Nanobody variants against phosphopantetheine adenylyltransferase

The target is bacterial phosphopantetheine adenylyltransferase.

Target sequence: MKRVVYPGTFDPITNGHIDLVQRASKLFDSVVIAVAASNRKGPLFTLEERVSLAQKALSHLSNIEVCGFDCLLKDLVEEKQAYGVVRGLRAVSDFEYEFQLANMNRALAPSMESLFLTPAEHLSYISSSLVKEIASLGGDVSKFVPKLVQSALTDKYNELKA

Starting nanobody, numbered sequentially along the chain: EVQLVESGGGVVQPGGSLRLSCAASGFTIRFYETYWYRQAAGIERELIAAITPPGITWYVDSVKGRFTISRDNSENTMYLQMNSLRAEDTGLYYCARLDDDPGGFVDDDDELSWGQGTLVTVSS

Predicted complex (target, then binder):
């Protein structure tokens, strides 16, 4: 059975992430969406919120699992008995950095493979960071995230204003 | 070293036009999310326009229809075409780049690299 891990912060999950998961779900027997507990700046949403949003956004897929993690990526891959990791290439900066990281990961964890998928419909995808900035200004993000995520952003920024 | 240098600011009458430039060095501009911010006196910087690597653009409502963000990939330069300028458009205009860190299995690094700013004054 070929299982892969798709790691990320997913703060929040976007249509770009969902497209990548859908493409990976057709190539592998199962896909683990691994939500990182933290990032360098602290996520807008809690880990539980991010896992819940991703579970709901991906509920139309039958061969996916969403979980949180706070361990090394290689340890998660081993724990899940996964073939390796999947990543999306959005830009050349992603490509150059991902190649360097993939080479380092092979040196540190030789049995772990890295697979890169290119976005098929990149014209509708933006970063989670830009989505959050637009939403914080009251802007419309409906083209970039599912409705449940848009509602969650609206609610979160209304809470922070209070 | 990542550098962003704005130019093209100046004094213009209401209804006039200016084109701002953001010359990038140390990175290839077409591969990054990049932004224009403005800062009026006594106010925090405001995001006014953004362009993504594939060319998706976004504008704050106050500038929609008047401002156009674009880039020239051969010049490694981003532009902001500002038409129908109003007094409230007066301020310092900054370009910025998202410091993306995709290799850390994160896709939402909030750090920005900033230019120095170029002053736009709209007065009669």
């Amino acid at each position: 059975m070929k299982r892969v891990v798709y790691p990320g912060t997913f703060d929040p999950i976007t249509n770009g992430h969902i497209d990548l998961v859908q493409r990976a779900s057709k190539l592998f027997d199962s896909v683990v969406i691994a939500v990182a507990a933290s990032n360098r700046k602290g996520p807008l949403f809690t880990l539980e919120e991010r896992v819940s949003l991703a579970q709901k956004a991906l509920s139309h897929l039958s061969n996916i699992e969403v979980c949180g993690f706070d361990c090394l990526l290689k340890d998660l891959v081993e724990e899940k008995q996964a073939y390796g990791v999947v990543r999306g290439l959005r830009a050349v900066s992603d490509f150059e950095y991902e190649f360097q990281l993939a080479n380092m990961n092979r040196a540190l964890a030789p049995s772990m493979e890295s697979l890169f998928l290119t976005p098929a419909e990149h014209l509708s995808y933006i970063s989670s960071s830009l989505v959050k900035e637009i939403a914080s200004l009251g802007g419309d993000v409906s083209k970039f995230v599912p409705k449940l995520v848009q509602s969650a952003l609206t609610d979160k920024y209304n809470e922070l204003k209070a | 070293e990542v550098q962003l240098v704005e130019s093209g600011g100046g004094v213009v009458q209401p209804g006039g036009s200016l084109r701002l430039s953001c010359a990038a060095s140390g990175f290839t501009i077409r591969f990054y999310e990049t932004y224009w911010y403005r800062q009026a006196a006594g106010i925090e910087r405001e995001l006014i326009a953004a362009i993504t690597p594939p060319g998706i653009t976004w504008y704050v409502d106050s500038v929609k229809g008047r401002f156009t963000i674009s880039r020239d990939n051969s010049e490694n330069t981003m532009y902001l075409q500002m038409n129908s300028l109003r007094a409230e458009d007066t301020g310092l205009y900054y370009c910025a780049r998202l410091d993306d860190d995709p290799g850390g299995f994160v896709d939402d690094d909030d750090e920005l690299s900033w230019g120095q700013g170029t002053l736009v004054t709209v007065s009669s």

All structures and outcomes here come from computed predictions, and none has been measured.

The first mutant changes Phe105 to Thr and Asp108 to Gln in the binder's CDR3, and predicted affinity is about the same. Phe105 lies against the target's Pro7 and Leu73, whereas the smaller Thr only grazes target Arg87. Asp108 hydrogen bonds to target Thr9 and Asn39 but sits near the like charge of Asp11. Neutral Gln avoids that repulsion, rests against target Gly8 and bonds to the Thr9 backbone. Gains and losses may cancel, and the starting design stays.

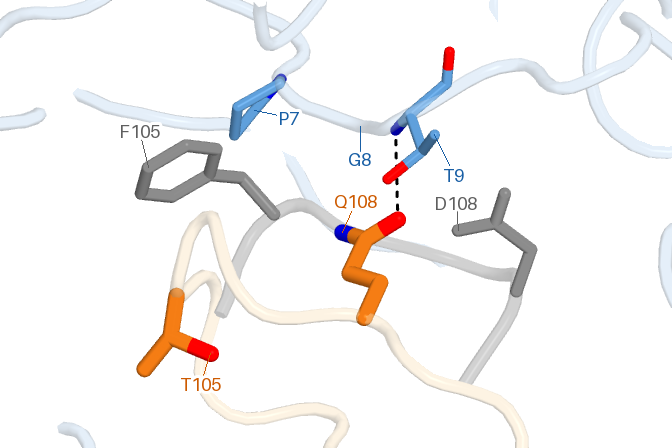
Phe105 to Thr and Asp108 to Gln near Pro7, Gly8 and Thr9, with old side chains gray, new ones orange and target residues blue. Dashes in these pictures mark polar contacts in a single prediction; only those that persist from model to model count as bonds in the text.

Changing Phe31 to Gln in CDR1 and Asp110 to Tyr in CDR3 gives lower predicted affinity. Phe31 touches target Val92, while Asp110 makes a hydrogen bond to target Ser129 and a salt bridge with Lys132. Tyr cannot keep that charge pair, which is a plausible cost, but the mutant cannot be placed reliably on the target and neither edit is tested alone.

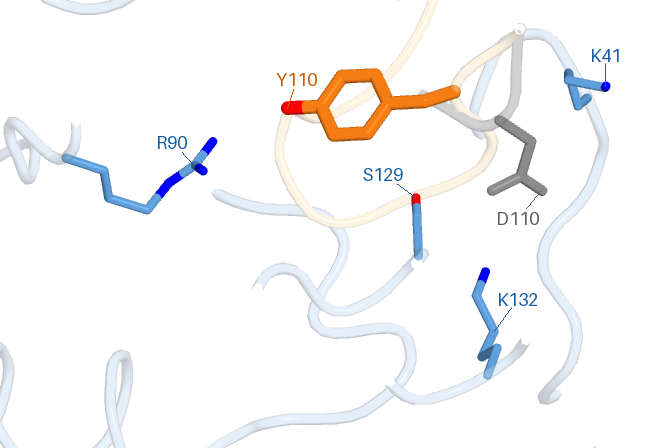
Asp110 to Tyr beside target Ser129 and Lys132.

With Glu33 to His alone, in CDR1, predicted affinity is lower. Glu33 hydrogen bonds to both the backbone and side chain of target Ser127 and leans on Leu130. How the mutant sits is uncertain, but a rigid imidazole probably cannot reproduce the bonding of a carboxylate on a flexible arm.

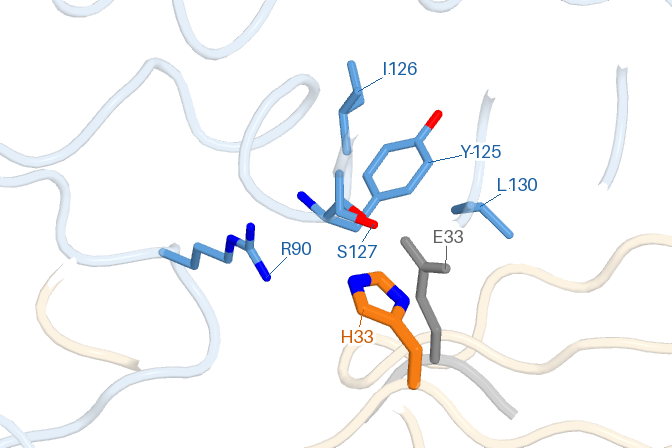
Glu33 to His near target Ile126, Ser127 and Leu130.

Ile56 to Met in CDR2, with Asp108 to Asn, leaves predicted affinity essentially unchanged. Met keeps Ile's hydrophobic contact with target Phe144 and trades Ser124 for Ile126. Asn still bonds to target Thr9, losing both the bond to Asn39 and the repulsion from Asp11. These look like even exchanges, and neither is kept.

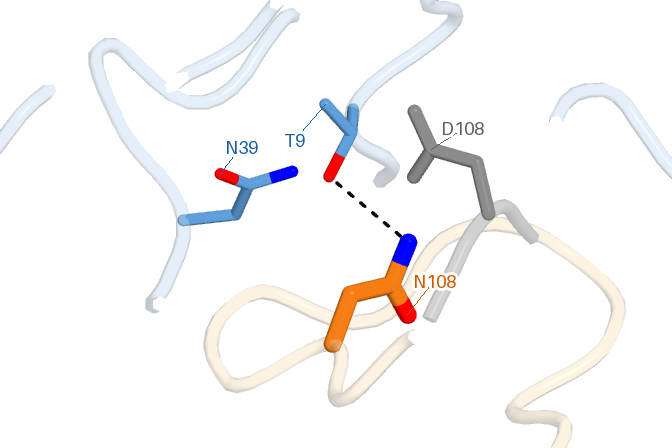
Asp108 to Asn beside target Thr9 and Asn39.

The next mutant pairs Glu33 to Thr with Asp107 to Gln in CDR3, and its predicted affinity is lower. Asp107 only skims the target's Thr9, Phe10, His17 and Arg90. Thr is likely too short to make Glu33's bonds to target Ser127, although with paired edits and no dependable model of the complex, that remains an inference.

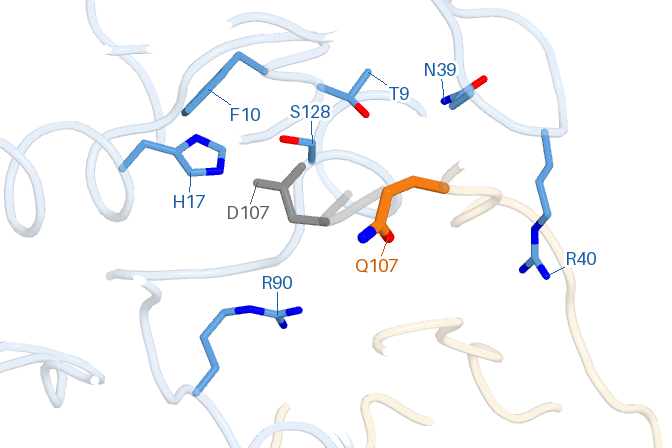
Asp107 to Gln among target Thr9, Phe10, His17 and Arg90.

Leu112 to Lys, in CDR3, makes predicted affinity much higher. Leu has no consistent contact with the target, but Lys forms a salt bridge with Glu133 on a target helix. Binder Tyr37 also settles against Glu133, and binder Glu111 gains a salt bridge with target Arg40. A long, positive side chain apparently suits this acidic spot. This mutant becomes the best design so far.

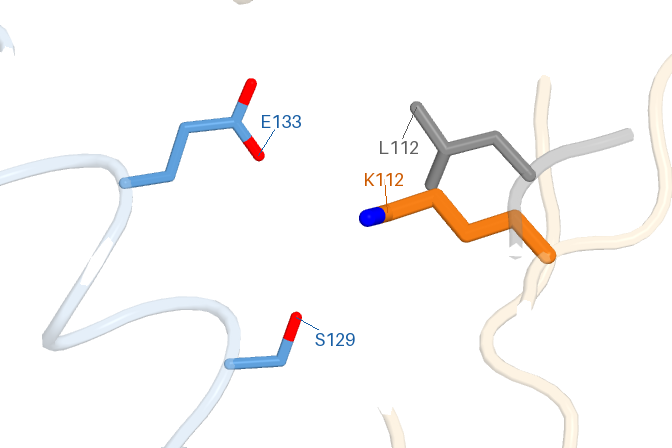
Leu112 to Lys near target Ser129 and Glu133.

On that background, Arg30 to Glu in CDR1 and Gly103 to Thr in CDR3 make no real difference to predicted affinity. Arg30 brushes target Ser93, and Glu finds no lasting partner. Position 103 swaps a faint contact with target Gly88 for faint ones with Arg87 and Asn105. Both positions seem peripheral, and the edits are dropped.

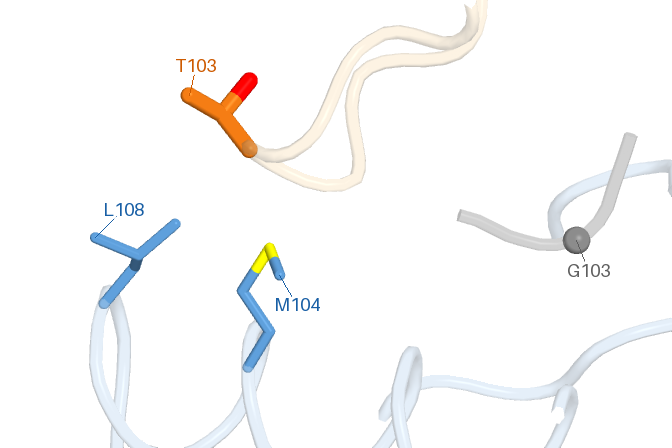
Gly103 to Thr near target Met104 and Leu108.

For Tyr32 to Arg in CDR1 with Ala50 to Ser in CDR2, predicted affinity is much lower. Ala50 sits against target Leu130, which the more polar Ser hardly touches. Neither Tyr nor Arg at 32 holds a contact with the target. Poorer hydrophobic packing or a disturbed CDR1 could contribute, but the contacts do not explain so large a drop.

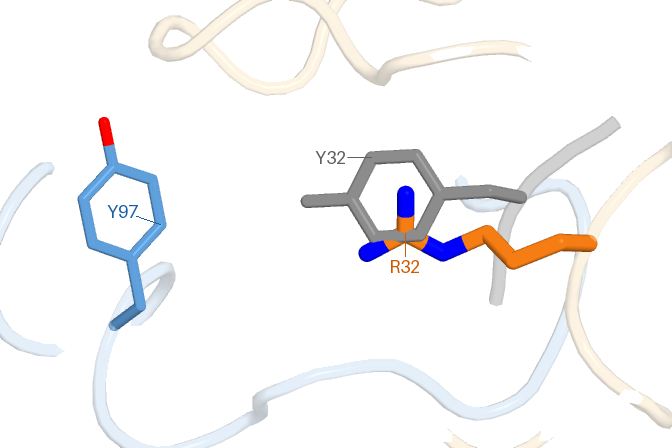
Tyr32 to Arg, shown with target Tyr97.

Combining Phe31 to His with Glu33 to Ile gives much lower predicted affinity. In the best design so far, Phe31 rests on target Val92 and Asp94, and Glu33 bonds to Ser127. The mutant has no trustworthy placement, but an Ile side chain cannot hydrogen bond, so position 33 is again a likely cause. His31 may share the blame.

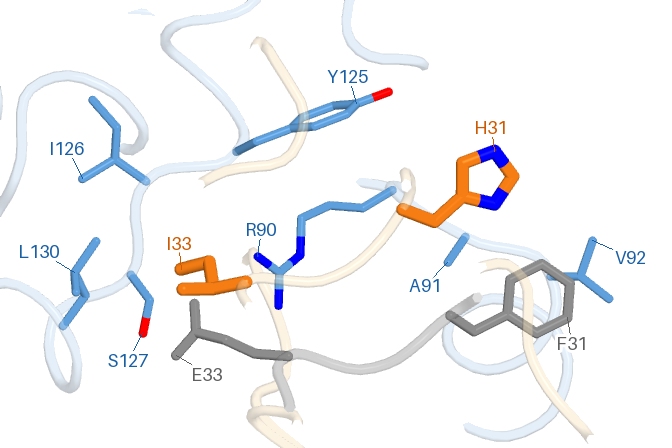
Phe31 to His and Glu33 to Ile near target Val92, Ser127 and Leu130.

Another mutant takes Phe31 to Gly and, in CDR2, Pro54 to Gly. Predicted affinity is higher. Position 31 gives up its ring contacts with target Val92 and Asp94 and makes a backbone hydrogen bond to Ser93, perhaps because Gly lets the main chain come closer. Position 54 has no stable contact before or after, though Gly could relax its loop. The effects cannot be separated, and both edits join Lys112 in the best design so far.

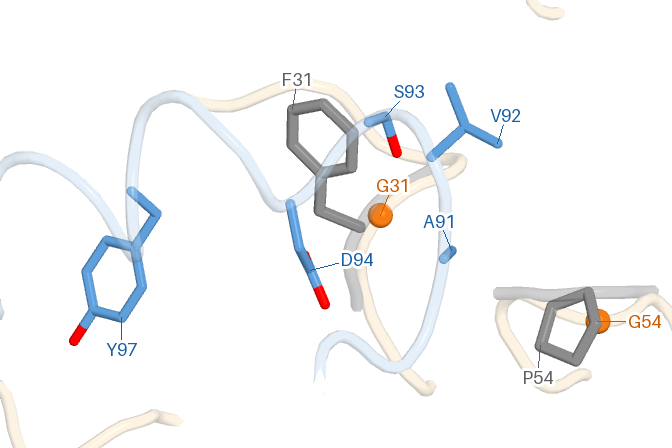
Phe31 to Gly and Pro54 to Gly, shown with target Val92, Ser93 and Asp94.

After Pro102 to Ile in CDR3, predicted affinity stays about level. Packing moves from target Tyr97 to Leu101, a helical turn away. Elsewhere, binder Ile56 and Val106 gain packing, but Phe105 loses target Pro7 and binder Asp110 nears the like charge of target Asp11. These changes seem to balance, so Pro102 stays.

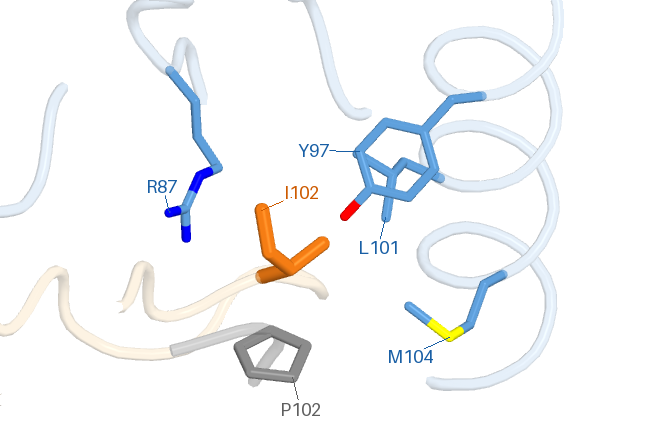
Pro102 to Ile beside target Tyr97 and Leu101.

Glu33 to Leu, by itself, leaves predicted affinity far lower. Leu still touches target Leu130, but the hydrogen bonds to Ser127 disappear. The binder also shifts, and its Trp58 loses contact with target Leu137. Hydrophobic contact evidently cannot replace the carboxylate, which may help hold the whole nanobody in position.

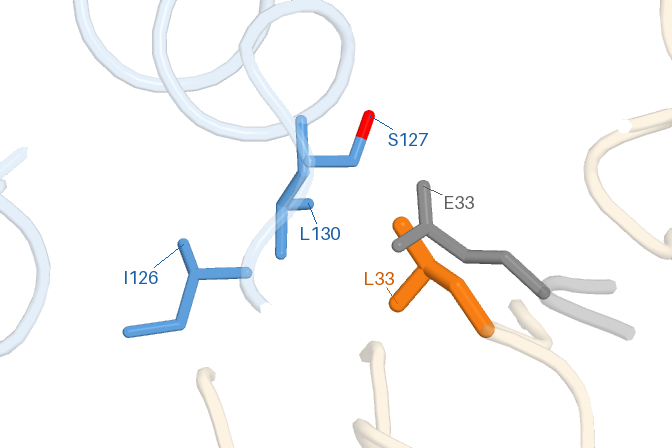
Glu33 to Leu beside target Ile126, Ser127 and Leu130.

With Asp100 to Ser and Phe105 to Tyr, both in CDR3, predicted affinity hardly moves. Ser removes a negative charge near target Glu98 but loses most of Asp's packing against Tyr97. Tyr105 keeps the contacts with target Pro7 and Leu73, adds Gly8 and Leu101, and both touches and hydrogen bonds to Arg87. One edit may offset the other, or the added contacts may be worth little. Neither is carried forward.

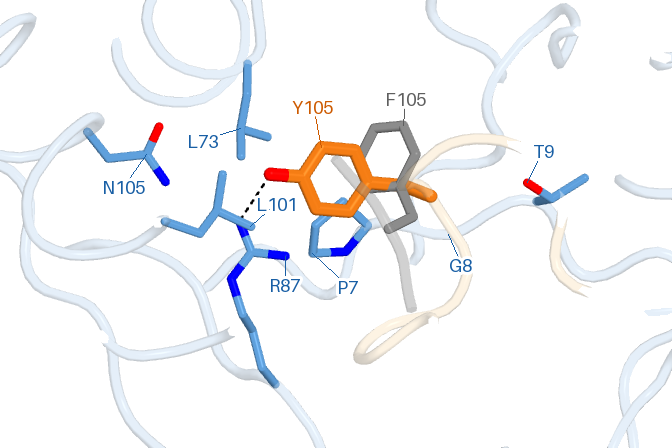
Phe105 to Tyr among target Pro7, Leu73, Arg87 and Leu101.

Tyr35 to Val in CDR1, together with Asp100 to Asn, results in lower predicted affinity. Tyr35 lightly touches target Ser127 and Leu130, and Val grazes only the latter. The binder shifts, with Asn100 bonding to target Ser127 instead of resting on Tyr97. Either that lost packing or the missing bulk at 35 could be responsible.

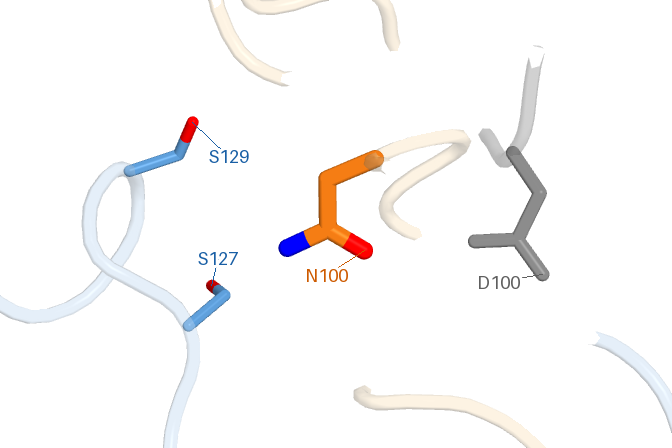
Asp100 to Asn near target Ser127 and Ser129.

The mutant with Asp100 to Tyr and Asp109 to Thr, both in CDR3, has higher predicted affinity. Tyr100 packs against target Tyr97 without Asp's repulsion from Glu98. Asp109 has no regular partner in the best design so far, and Thr just reaches target Ser129, while binder Asp110 moves near the like charge of target Asp11. The Ser100 and Asn100 mutants also remove the charge without a gain, so keeping the Tyr97 contact may matter, although Thr109 could contribute too. Both edits are kept.

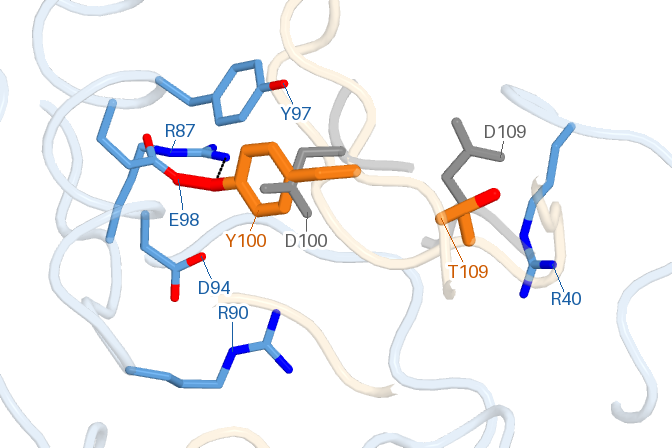
Asp100 to Tyr and Asp109 to Thr, shown with target Arg40, Tyr97 and Glu98.

The best design overall carries Gly31, Gly54, Tyr100, Thr109 and Lys112. Its interface is modelled with confidence, and its predicted affinity is much higher than that of the starting design.

Final sequence: EVQLVESGGGVVQPGGSLRLSCAASGFTIRGYETYWYRQAAGIERELIAAITPGGITWYVDSVKGRFTISRDNSENTMYLQMNSLRAEDTGLYYCARLDYDPGGFVDDTDEKSWGQGTLVTVSS

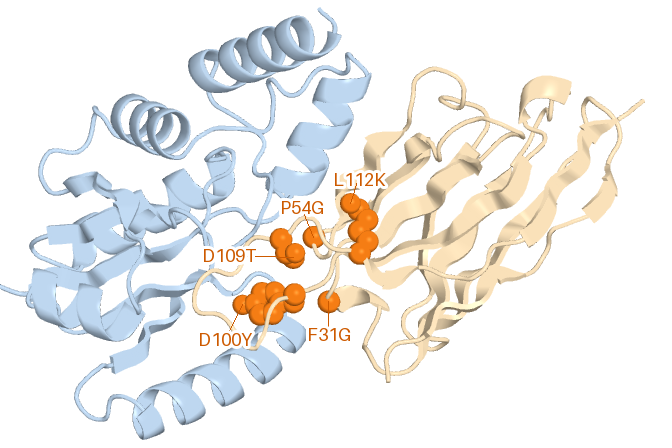
The final complex, with the target pale blue, the binder pale orange and side chains that differ from the start as orange spheres.

The predictions favor a binder that meets the target's stretch from Ser127 to Leu137 with matched polar groups: Glu33 for Ser127, Lys112 for Glu133 and probably Asp110 for Ser129 and Lys132. Hydrophobic packing surrounds these, with binder Tyr35 and Ala50 on target Leu130, Trp58 on Ile134 and Leu137, and Ile56 on Phe144. On the evidence of paired edits, they also favor Gly at binder positions 31 and 54, and an uncharged aromatic at 100 against target Tyr97 alongside Thr109.

Binder positions 30, 56, 102, 103, 105 and 108 tolerate the replacements tried, with no clear predicted gain. The main thing to avoid is replacing Glu33, since every mutant that does so has lower predicted affinity. Thinning the packing around target Leu130 or removing the acid facing target Lys132 also looks unfavorable, though less certainly.